# Minibinder against a Clostridium lactose-specific EIIA component

The target was the PTS system lactose-specific EIIA component from Clostridium sp. CAG:1024.

Target sequence: MESTKCMSEEELELVCMEVISNAGEGRAHVYTALDLYLGGEREKAKKELETADGYLQAAHDAQFTKLMAYQLEGGEIKFQLIILHAMDLLMVASAERDMLKHVVMASIKE

Starting binder: SDEIEEALRIISENSKELLSFIRIIIQIVKSNSNFSEEDKEEIYELIKSSLKKQIKFNIIVLIIIERSKK

The two are predicted to dock like this:
């Protein structure tokens, strides 16, 4: 199979939207977990973070398989901006998840 | 140019939200005496790491802007 074509512009947009959708959903679950933690529901916050982990992993997997290939070939500026948006959201959501996960797990420990 | 402005708006909003989230985490750490010093240090290191990544992203944005100039 010829490898000279990685991804169409339309496919790139769909991959970015997949990353944004999954990272956004994961982030919503992180914020729900924060509310649960602040309300004293620590085990429910932990379960909510597990749900968030699934979405953030899906966003990460899509990022590696599709956007990595595009970045290696260099792309048009408008697609660099869409990729930046997707990566920014994933980075922010993951950081928020990591911080809250440490808080929740530390609070559950004896 | 409209694309650049939209990208900057989104990054700015996400950055503000992240900082608000960090403020809440810091409040939790400061107000809760049950956290070990090791747990506090790990949380603060996660905060520092996230802020360093944000700086890196800002540099990437600057590079993209410079590329868009003619």

All structures and effects on binding described here were computed, not measured.

## Helix 1 and the central hydrophobic patch

N14→D/I22→V left the predicted association about level with the reference, the best design so far, which here was still the starting binder. N14 had hydrogen-bonded to target D88. D14 formed a salt bridge with target R27 but brought its negative charge close to D88, effects that may have cancelled. V22 kept the contact with target M99. Neither mutation was retained.

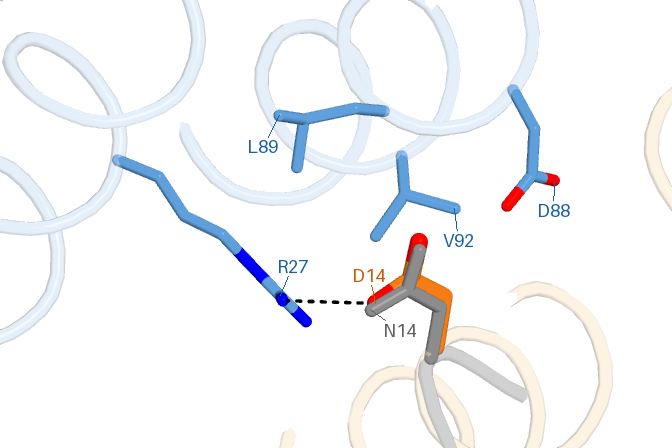
N14→D near target R27 and D88, with the old side chain gray, the new one orange and target residues blue. Dashes in these pictures mark polar contacts in a single prediction; some don't hold up in repeat predictions, and the text doesn't count them.

With F21→M, the binder was expected to bind less avidly than the reference. F21 lay against target V30, Y31, L34, E96, M99 and L100, whereas methionine reached only Y31, L34 and E96. Binder Q54 gained a hydrogen bond to D88, but the flexible chain apparently could not replace a broad ring.

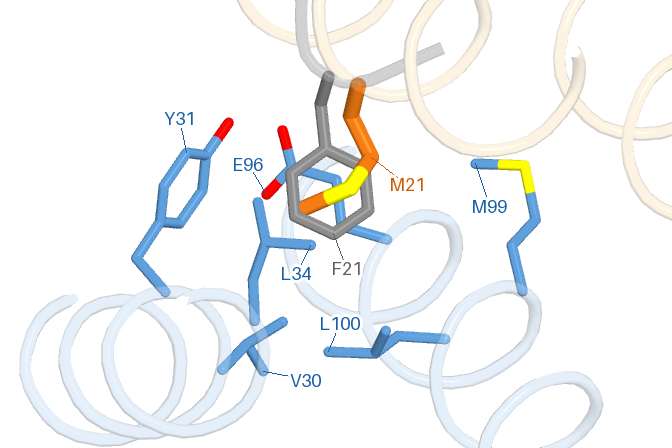
F21→M among target V30, Y31, L34, E96, M99 and L100.

The F21→I/F57→V variant was modelled as a worse binder than the reference. I21 touched only target Y31 and E96. On helix 2, F57 had covered target L84, M87, D88 and M91, of which valine kept just D88. Binder I60 picked up L84, while I25 lost L100 and V103. Either missing ring could have contributed.

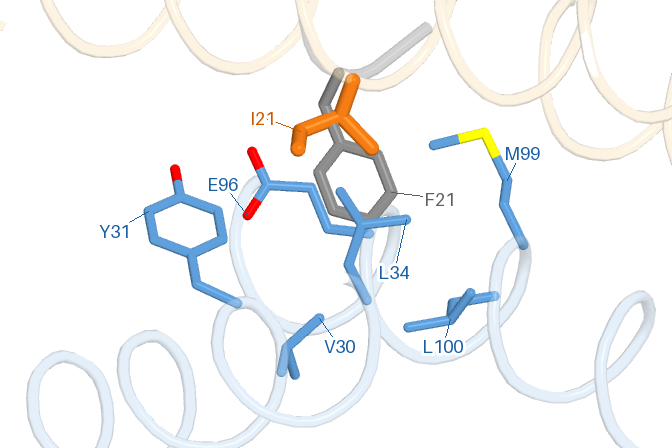
F21→I beside target Y31, L34, E96 and M99.

## Around target M99 and the binder loop

I25→L/L46→P was predicted to loosen the grip greatly compared with the reference. Position 25 kept target M99 and L100 but lost V103, position 46 lost D98, and binder E42 left H102. Proline lacks a backbone amide hydrogen and may have disrupted helix 2, although this pair could not separate the two effects.

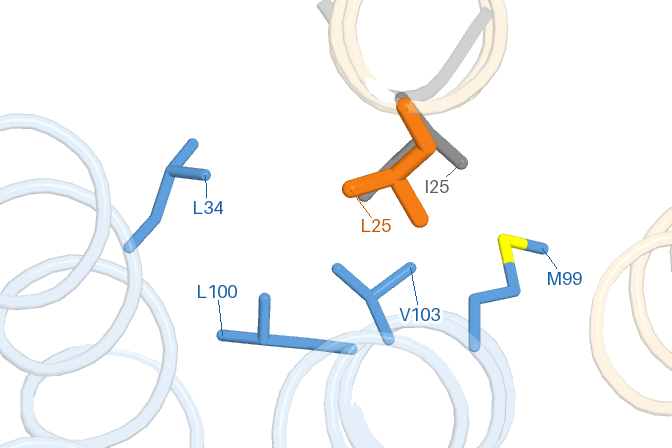
I25→L facing target M99, L100 and V103.

S49→K strengthened the predicted association and became the reference. Neither serine nor lysine at this helix 2 position touched the target consistently, though binder D39 gained contact with target H102. Lysine favors helices more than serine does, but the contacts offered no clear explanation.

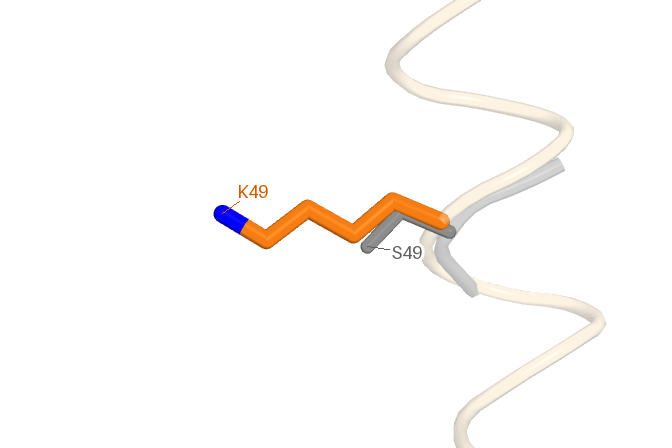
S49→K, with no target residue close enough to be drawn.

The binder with F21→L/F35→L was expected to bind far less avidly than the reference. F21 had filled the central patch, and F35, in the loop, had rested on target V103, A106 and S107. The variant could not be placed reliably on the target, so its contacts were unknown and neither mutation could be singled out.

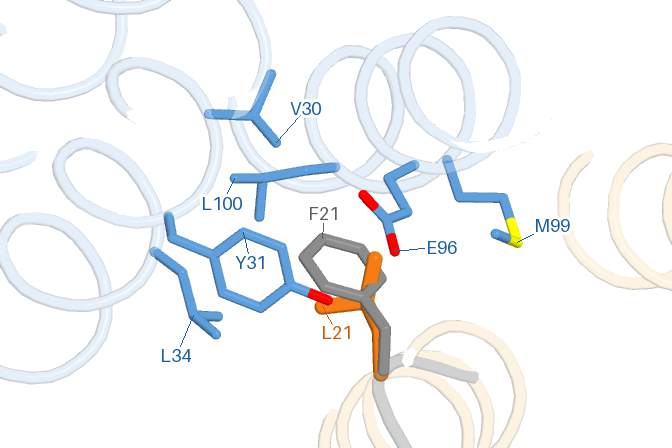
F21→L with target V30, Y31, L34, E96, M99 and L100.

## The surface near target L81 and D88

The I4→Y/I11→V variant looked like a better binder in the model and became the reference, with K49 retained. Y4 held no consistent contact where I4 had touched target L81, and V11 only grazed D88 where I11 had met L84 and D88. Binder N14 settled against D88 but lost a hydrogen bond to R27, while L18 left E96 and I64 left L81. These mostly lost contacts did not explain the gain.

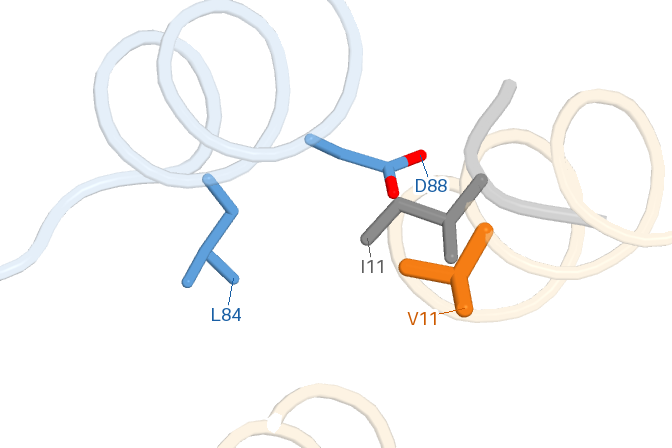
I11→V near target L84 and D88.

With N34→D/Q54→Y, the predicted grip matched that of the reference, and both mutations were dropped. Y54 preserved glutamine's hydrogen bond to target D88 and added packing against D88, M91 and V92. D34 brushed target E110, where N34 had no stable partner. Binder F35 lost V103 and D39 lost a hydrogen bond to H102, perhaps offsetting the new packing.

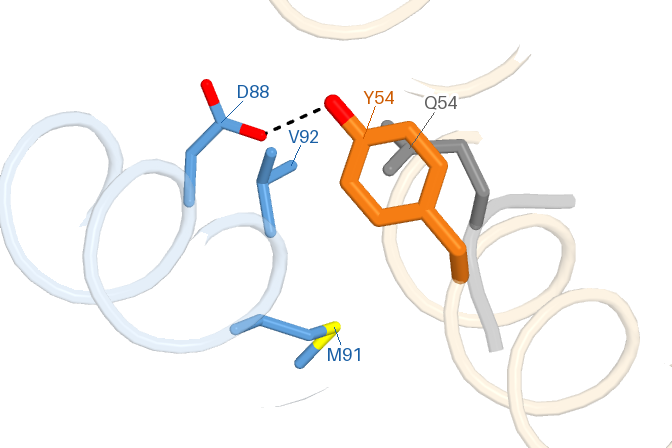
Q54→Y beside target D88, M91 and V92.

## Side chains along both helices

F21→Y did not appreciably alter the predicted association, so the reference stood. Tyrosine kept most of the central patch, losing target L100 but hydrogen-bonding to the backbone of E96. Binder D39 again lost its bond to H102. Given the aliphatic substitutions already tried, an aromatic ring appeared to be what this site needed.

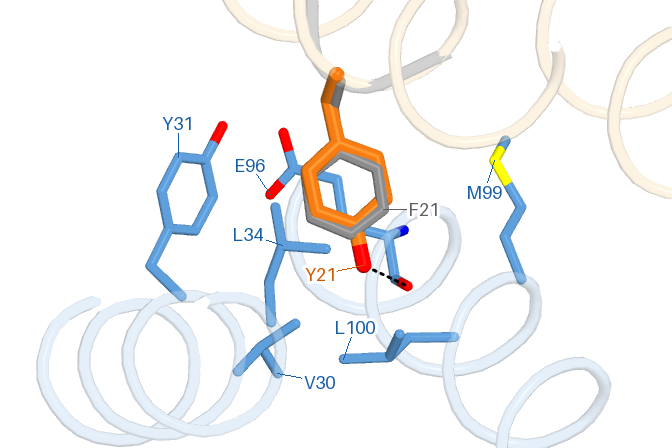
F21→Y among target V30, Y31, L34, E96 and M99.

With I43→V, the binder was expected to bind less avidly than the reference. I43, on helix 2, spanned target H102 and V103, but valine reached only H102. Removing a single methyl group probably left a gap over hydrophobic V103.

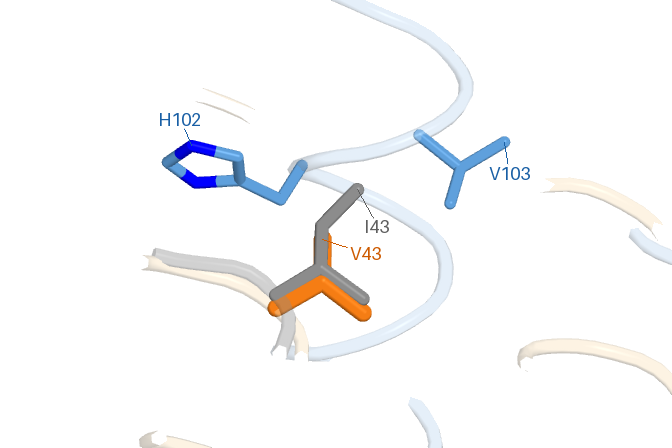
I43→V next to target H102 and V103.

The F57→Y variant was modelled as neither better nor worse than the reference and was not adopted. The ring still covered target L84, M87, D88 and M91. Its hydroxyl added a hydrogen bond to the L84 backbone, which may only have repaid the cost of shedding water.

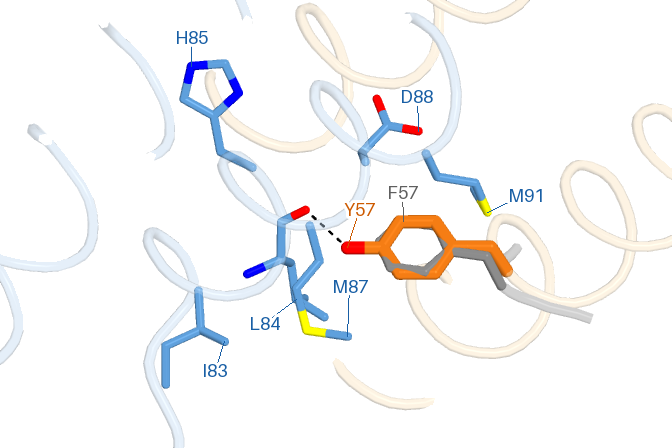
F57→Y against target L84, M87, D88 and M91.

After N34→S/F57→H, the computed grip was about as tight as before, and the reference stayed. Position 34 had no lasting target contact with either residue. H57 met the same target residues as phenylalanine, suggesting that a flat ring served here even when smaller and more polar.

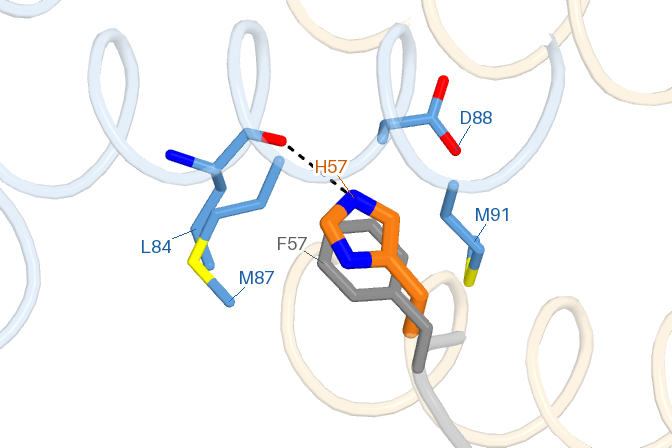
F57→H against target L84, M87, D88 and M91.

Relative to the reference, V61→E weakened the predicted association. Valine had rested on target L84. Glutamate kept that contact but extended to D88, and the like charges probably repelled each other. Elsewhere, binder Q54 gained M91 and D39 lost its hydrogen bond to H102.

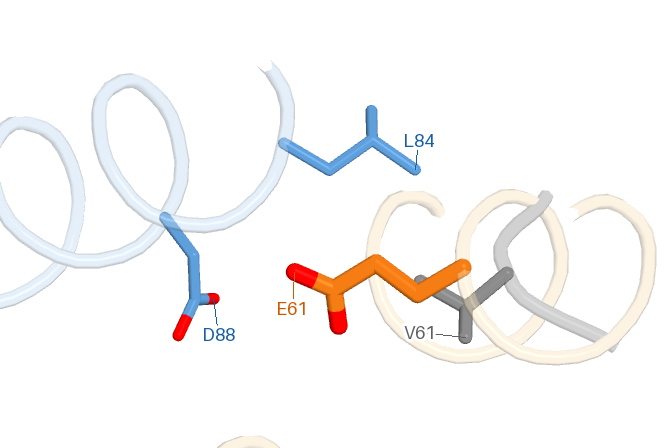
V61→E near target L84 and D88.

The binder with I25→L alone was expected to bind less avidly than the reference. Leucine kept target M99 but lost L100 and V103. Binder S50 gained M99, while E17 lost packing with R27, L46 with D98, and D39 its bond to H102. Since the two side chains are isomers, isoleucine's branching near the backbone probably fitted better.

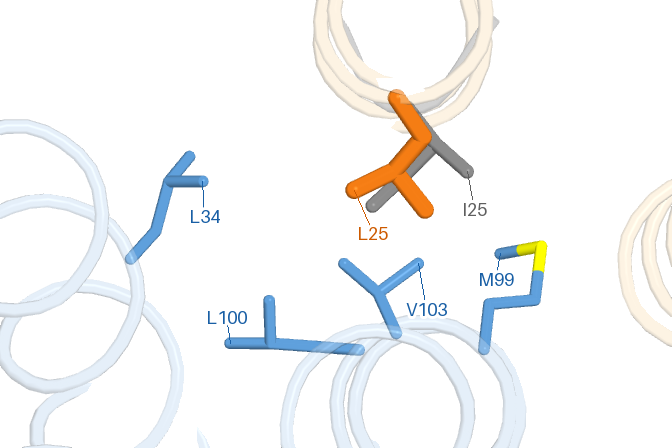
I25→L with target L34, M99, L100 and V103.

## Contacts with target M91 and M99

The K53→E variant looked level with the reference in the model and was set aside. K53, on helix 2, had leaned on target M91, which glutamate scarcely reached. Neither that contact nor the sign of the charge seemed important.

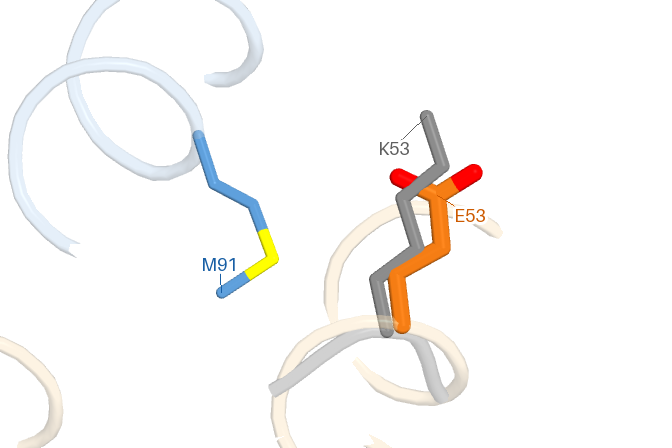
K53→E near target M91.

With L46→I, the binder was predicted to grip more tightly, and this variant became the reference. Isoleucine contacted target D98, M99 and H102 just as leucine had, and binder N34 gained contact with E110. A closer fit was plausible, though the unchanged partners at position 46 did not establish it.

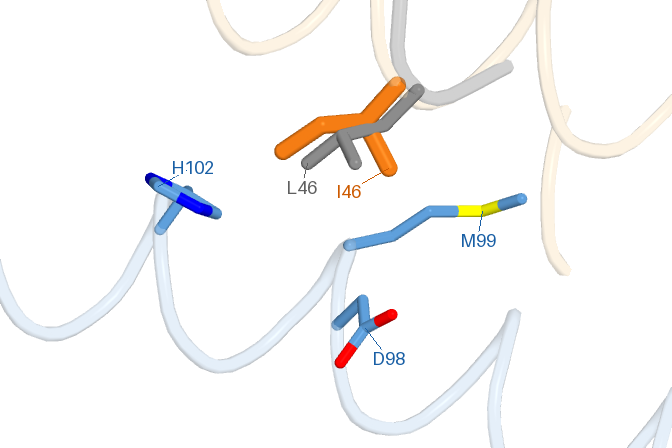
L46→I against target D98, M99 and H102.

I22→A left the predicted association essentially unchanged and was not kept. Alanine still touched target M99, although binder N34 lost E110. As with the earlier valine, bulk at this helix 1 position appeared dispensable.

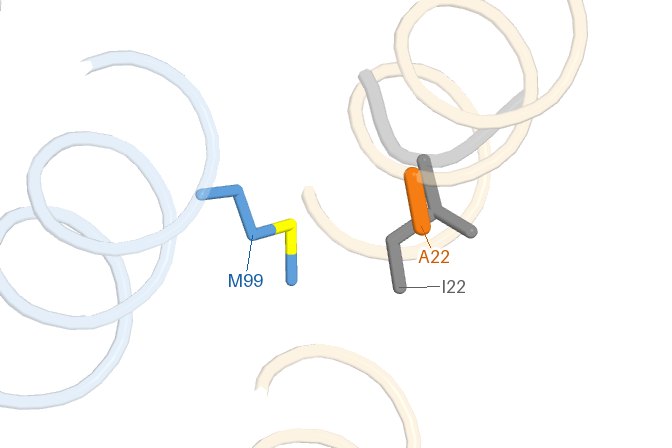
I22→A beside target M99.

## The resulting design

The best design carried I4→Y/I11→V/L46→I/S49→K and was predicted to bind far better than the starting binder, with a confidently modelled interface. In that model, Y4 lay against target F79 and binder D39 formed a salt bridge with target K109.

Final binder: SDEYEEALRIVSENSKELLSFIRIIIQIVKSNSNFSEEDKEEIYEIIKKSLKKQIKFNIIVLIIIERSKK

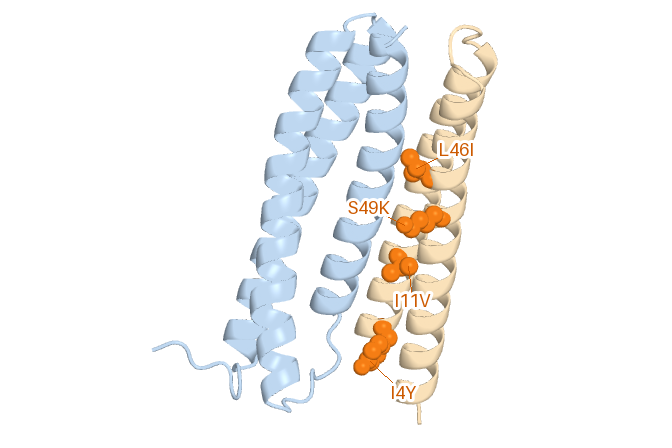
The final complex, with the target pale blue, the binder pale orange and side chains that differ from the start as orange spheres.

## What the target wants

The predictions favored an aromatic ring, phenylalanine or tyrosine, at binder position 21, covering the target patch around V30, Y31, L34 and M99. Isoleucine was preferred to leucine at 25 and 46 and to valine at 43, together covering the target stretch from D98 to V103. At 57, phenylalanine, tyrosine and histidine all suited the surface from L84 to M91. Loop residue F35 rested on target A106 and S107, but was never tested alone.

Polar contacts flanked this core: binder N14 and Q54 with target D88, E17 with R27, and D39 with K109. Extra hydrogen bonds from tyrosine brought no clear gain, and binder positions 22, 34 and 53 tolerated the changes tried. K49 and the Y4/V11 pair were favored for reasons the contacts left open.

The predictions argued against aliphatic replacements for F21, shortening I43, and glutamate at 61 beside target D88. Proline within helix 2 was also suspect, though it was only tried alongside another unfavorable mutation.